A proline just past the end of a strand marks this site on a DUF2922 domain-containing protein from Staphylococcus. An 85-residue minibinder meets it with its N-terminus and two helices, and also covers the neighboring strands, helix and loops.

Target sequence: MPKTLELVFKTADNKNARLQVPNIVATTDADHVKEAMNNLIALKILNPTTGLPVKAIAAYLIDKSTTAIFEEK

Starting binder: MELDLSGSPKKQAAILLLAQIANVLEERLGNPEAYKEFLSKFDFKKPGKTFKKFKDSKAFKEAVKEVKEEFGVEDIEEFLEEVDD

Predicted structure:
Amino acid sequence: MPKTLELVFKTADNKNARLQVPNIVATTDADHVKEAMNNLIALKILNPTTGLPVKAIAAYLIDKSTTAIFEEK
Amino acid sequence: MELDLSGSPKKQAAILLLAQIANVLEERLGNPEAYKEFLSKFDFKKPGKTFKKFKDSKAFKEAVKEVKEEFGVEDIEEFLEEVDD
């Protein structure tokens, strides 16, 4: 079951910017993920409306499942 | 996909941007055919080559536009085309 890696950055405006990496079947370790986030910050290529990313604050693996509560026939 | 972030800082950034483009293909544009094709051909060692394979696709160009606008990455195409160099 594939997972989504969500990367959370703190911005200069004290808000959050989020990137999502879909369909992860195997993860790299936390150090490599954080390193990649820090390198993305250092390149200063992102300027989201929430402000310039300045800090890597979290990375989450998200398991999404759907269970029907009801469906019309 | 098995995420490989062992490359240079520019390649790491390119991989994350390409992954975000793939997310837009599925989640915002609802295009599972383009999404699946892109993921199946995603080469983490050569993210620039991956981008070049898809840069002329209409669905891919729409996803790139969404990422460019959301994240303020005005030179995203130039960055991705040159990242393997």

All structures and outcomes here are computed predictions rather than measurements. Each mutant is made from the current lead, initially the starting binder, and compared with it. Residues belong to the binder unless marked as the target's.

True or false: L3V+G72W changes predicted binding very little?

Result: False; predicted binding deteriorates. In the N-terminal loop, L3 rests against target V21 and I24. The shorter valine loses target V21, and nearby M1, E2 and L5 also lose packing. A new backbone hydrogen bond to target T28 and loop residue W72 lying against target N47 apparently fail to compensate, though neither edit is isolated.

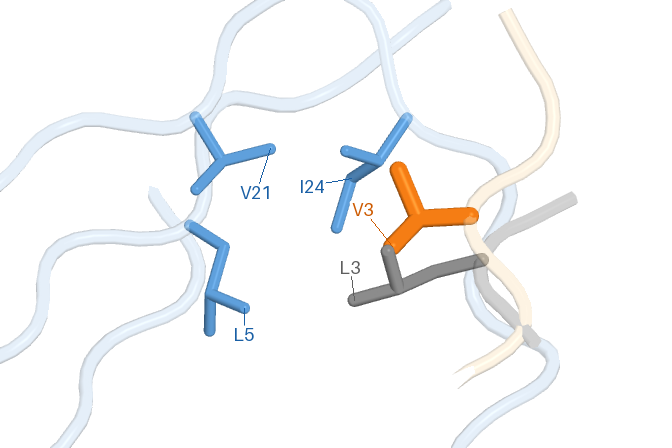
L3V beside target L5, V21 and I24, with the old side chain gray, the new one orange and target residues blue. Dashes in these pictures mark polar contacts in a single prediction; only those that persist from model to model count as bonds in the text.

Would one expect F71Q+V73I to bind less well than the current lead?

Result: No; comparable binding is expected. In helix 4, Q71 trades packing against target R18 for target L46, keeping its contact with target L19 and its backbone hydrogen bond to target N47. Loop residue I73 touches target L46 as valine does.

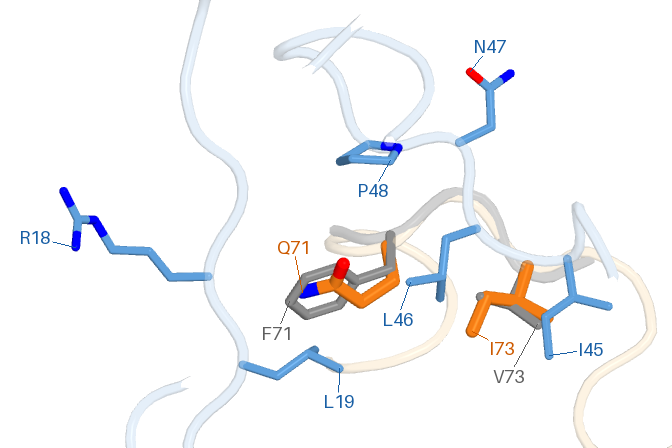
F71Q+V73I among target R18, L19 and I45 through P48.

Does L5R+F71L improve predicted affinity?

Result: No; predicted affinity is steady. Loop position 5 leaves target A36 and, as arginine, hydrogen-bonds to target H32. L71 exchanges target R18 for target L46 while holding target L19 and N47, again suggesting that the ring is dispensable.

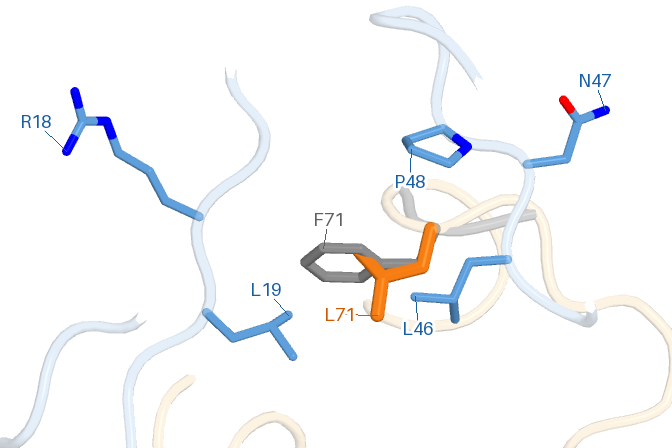
F71L beside target R18, L19, L46, N47 and P48.

True or false: N23Y makes little difference to predicted binding?

Result: False; predicted binding improves, and this mutant becomes the current lead. On helix 1, asparagine touches only target P22, whereas tyrosine also reaches target Q20. Aromatic rings sit well against proline, and the broader surface probably explains the gain.

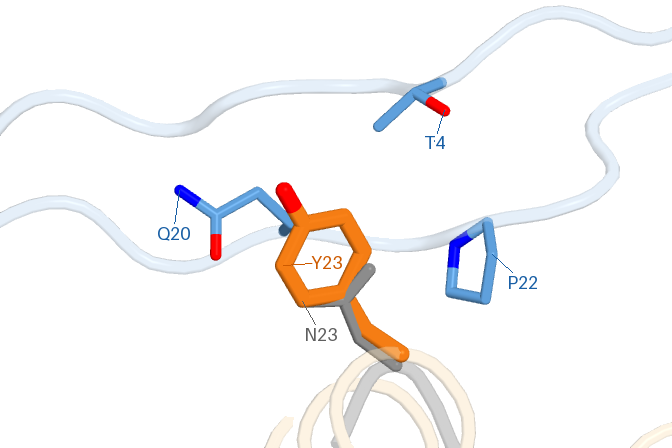
N23Y beside target T4, Q20 and P22.

Is F71Y predicted to bind less well than the current lead?

Result: No; similar binding is predicted. Tyrosine keeps the phenylalanine's contacts, adds target L46 and hydrogen-bonds to the backbone of target R18. The new bond may merely repay the cost of taking a hydroxyl out of water.

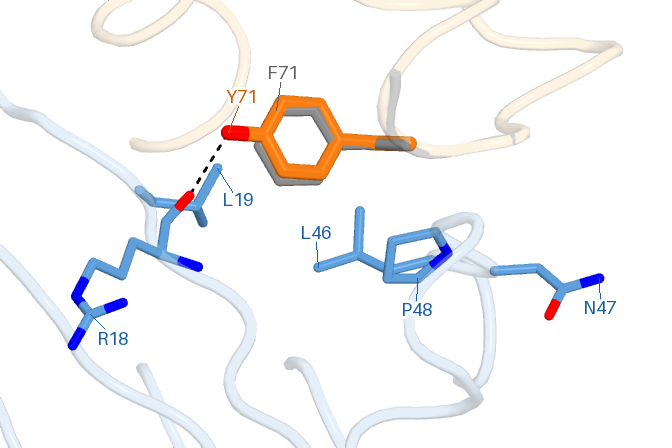
F71Y beside target R18, L19, L46, N47 and P48.

Can you tell whether Y23L+G72T improves modelled affinity?

Result: It does not; modelled affinity drops. L23 still touches target Q20 and P22, while T72 settles against target N47 and F71 loses target R18. Leucine may cover the proline less well than a flat ring, but replacing the flexible loop glycine could also contribute.

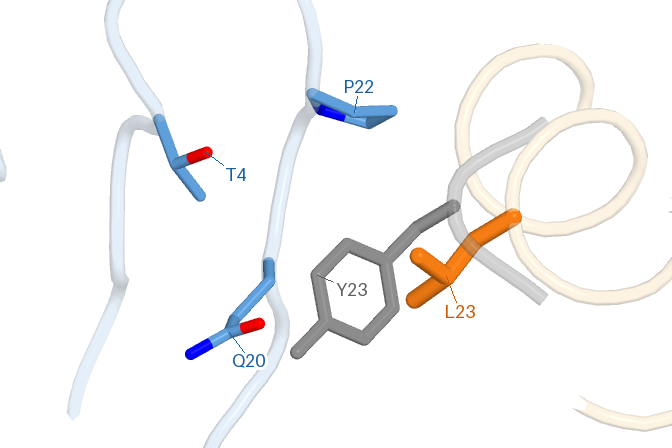
Y23L beside target T4, Q20 and P22.

True or false: L16K leaves predicted binding nearly unchanged?

Result: False; predicted binding deteriorates sharply. L16 extends from helix 1 to target L7 in a hydrophobic patch. With lysine, the binder cannot be placed reliably on the target, probably because burying a charge there is costly.

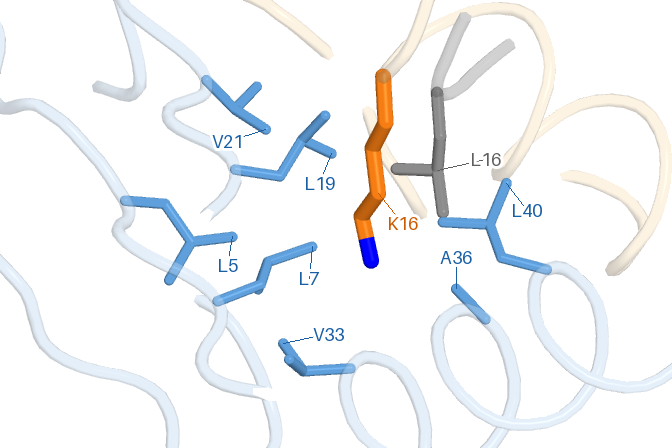
L16K among target L5, L7, L19, V21, V33, A36 and L40.

Would you expect Q12M+R28M to weaken binding?

Result: Yes; binding is expected to weaken. Both edits lie in helix 1. M12 touches target A36 and N39 but cannot reproduce glutamine's hydrogen bond to the latter, and position 28 loses its glancing contact with target Q20. Either loss could matter.

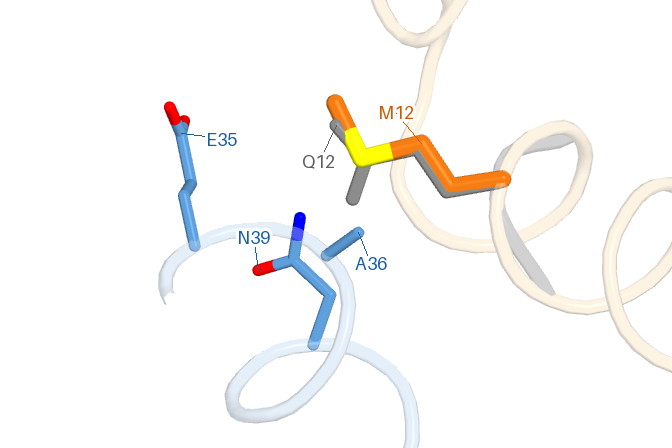
Q12M beside target E35, A36 and N39.

Does R28P+F71R raise computed affinity?

Result: No; computed affinity falls. R71 keeps target L19 and N47 and replaces packing against target R18 with a hydrogen bond to its backbone. P28 makes no lasting target contact. Proline may disturb helix 1, but the contacts do not settle the cause.

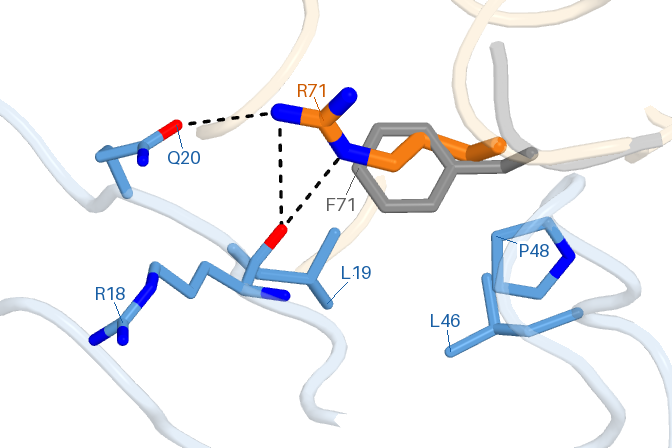
F71R beside target R18, L19, Q20, L46 and P48.

True or false: L3A+Q20F hardly alters predicted binding?

Result: False; predicted binding is far weaker, and no reliable bound arrangement emerges. Alanine removes most of the side chain that meets target V21. In helix 1, phenylalanine cannot supply the hydrogen bonds that binder Q20 makes to target Q20. The two effects cannot be separated here.

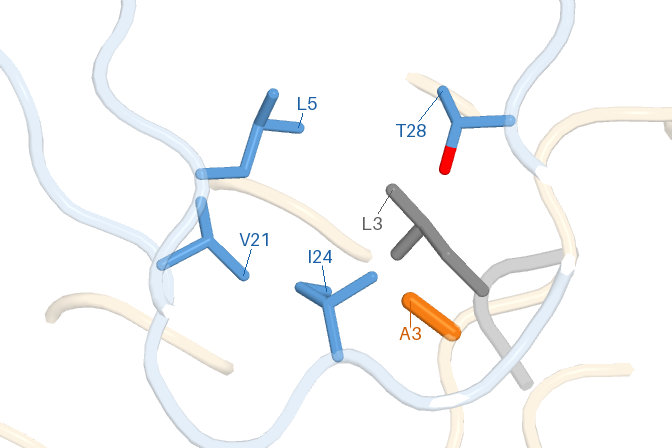
L3A beside target L5, V21, I24 and T28.

Is Q20E expected to bind less well than the current lead?

Result: No; comparable binding is expected. Glutamate still lies against target L19 and bonds to the backbone of target Q20. The hydrogen bond to that residue's side chain disappears, so it seems to be the less important one.

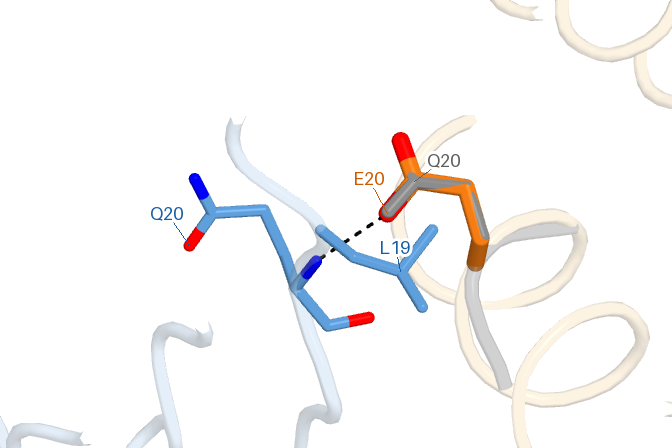
Binder Q20E beside target L19 and Q20.

Could you say whether L3S+F71Y improves predicted affinity?

Result: It does not; predicted affinity drops steeply. Position 3 shifts from target V21 to target H32, and M1 loses target P22 along with its backbone hydrogen bonds to target N23 and V25. Y71 again bonds to the backbone of target R18. Since F71Y alone changes little, the small, polar serine is the likely cause, apparently letting the N-terminus slip.

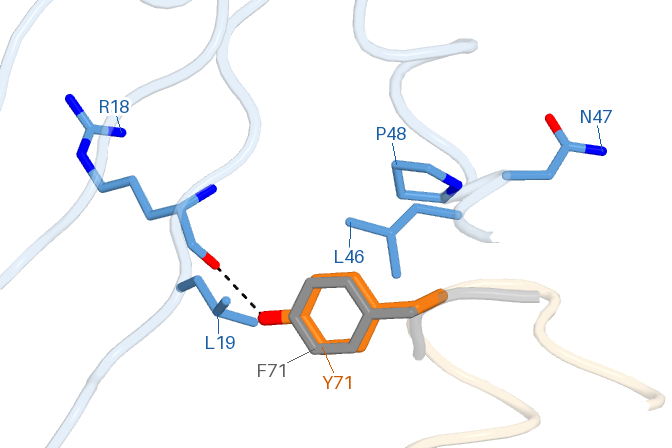
F71Y near target R18, L19, L46, N47 and P48.

True or false: Q20H+F71Q changes predicted binding very little?

Result: False; predicted binding improves, and both edits join the current lead. H20 keeps target L19 and the bond to the backbone of target Q20, and now packs against that residue, whose side chain gains a hydrogen bond from R28. Q71 swaps packing against target R18 for a bond to its backbone. Better polar pairing along this strand may explain the gain, but neither edit is tested alone.

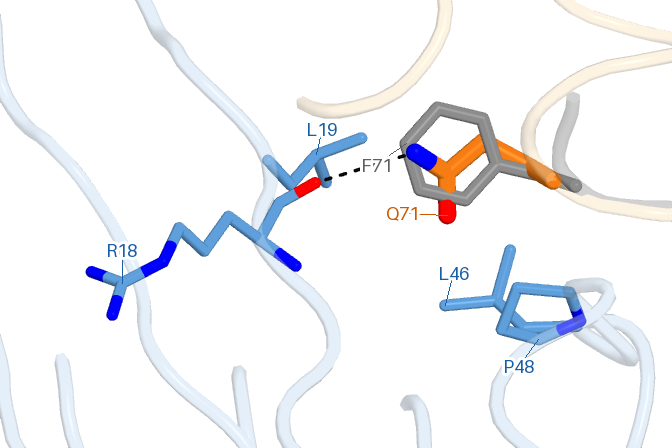
F71Q beside target R18, L19, L46 and P48.

Would E70M+Q71Y be expected to bind less well than the current lead?

Result: Yes; predicted binding is weaker. Y71 retains glutamine's hydrogen bonds and adds packing against target L46 and P48. However, its helix 4 neighbor at position 70 no longer grazes target R18, and R28 loses its bond to target Q20. Removing a negative charge near the target's arginine may contribute.

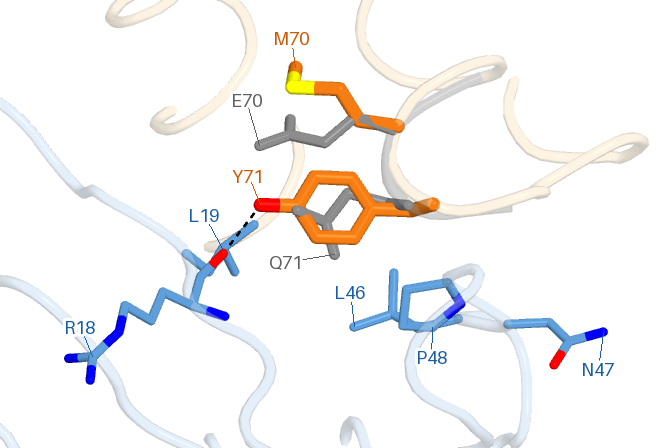
E70M+Q71Y near target R18, L19, L46, N47 and P48.

Does K10R+A13V improve modelled affinity?

Result: No; modelled affinity holds steady. On helix 1, R10 only brushes target L43, as lysine does. V13 makes firmer contact than alanine, meeting target N39, L40 and L43, yet this added packing brings no clear benefit.

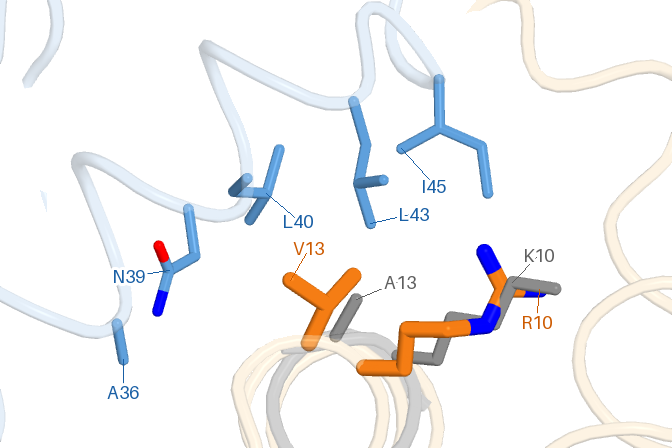
K10R+A13V near target A36, N39, L40, L43 and I45.

True or false: E2G+L3V has little effect on predicted binding?

Result: False; predicted binding deteriorates. Position 2 loses target A26, position 3 loses target V21, and M1 again gives up target P22 and its backbone pairing with target N23 and V25. A flexible glycine beside a shortened anchor plausibly loosens the N-terminus.

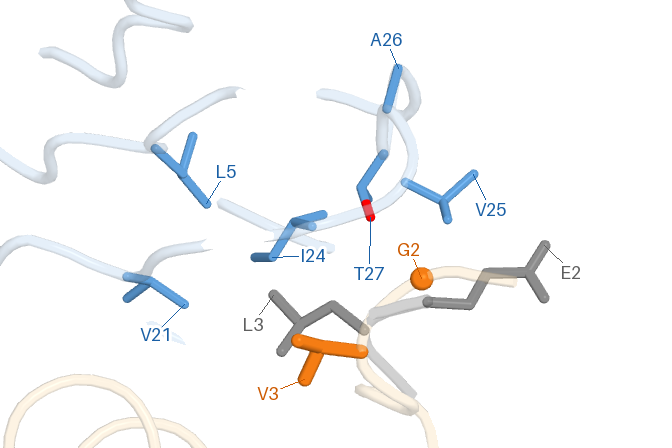
E2G+L3V near target L5, V21 and I24 through T27.

The best design overall carries Q20H+N23Y+F71Q. It is predicted to bind far better than the starting binder, with a confidently modelled interface.

Final binder: MELDLSGSPKKQAAILLLAHIAYVLEERLGNPEAYKEFLSKFDFKKPGKTFKKFKDSKAFKEAVKEVKEEQGVEDIEEFLEEVDD

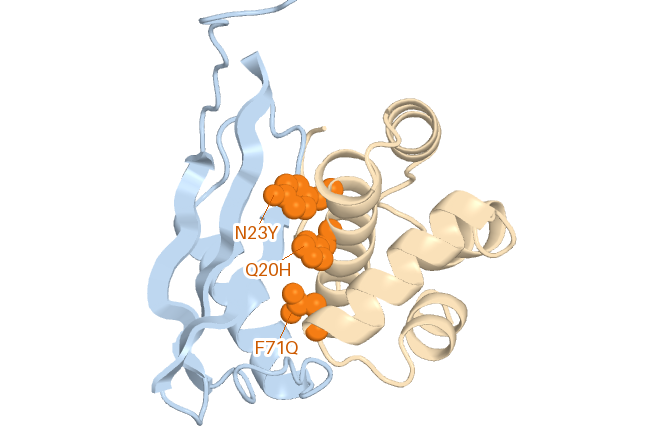
The final complex, with the target pale blue, the binder pale orange and the side chains changed by Q20H+N23Y+F71Q as orange spheres.

For this target, the predictions favor leucine at binder position 3, against target V21 and I24, and at position 16, against target L7, with the M1 backbone paired to target N23 and V25. They favor tyrosine at 23 over target P22, and hydrogen-bonding side chains at 20 and 71, best as histidine and glutamine together, facing the backbone of target Q20 and R18. Position 71 accepts several side chains while its own backbone holds target N47. Q12, R28 and E70 seem worth keeping, although each is changed only in paired edits. Avoid a charge at 16 and a smaller residue at 3, be wary of replacing G72, and do not assume that more contacts mean stronger predicted binding.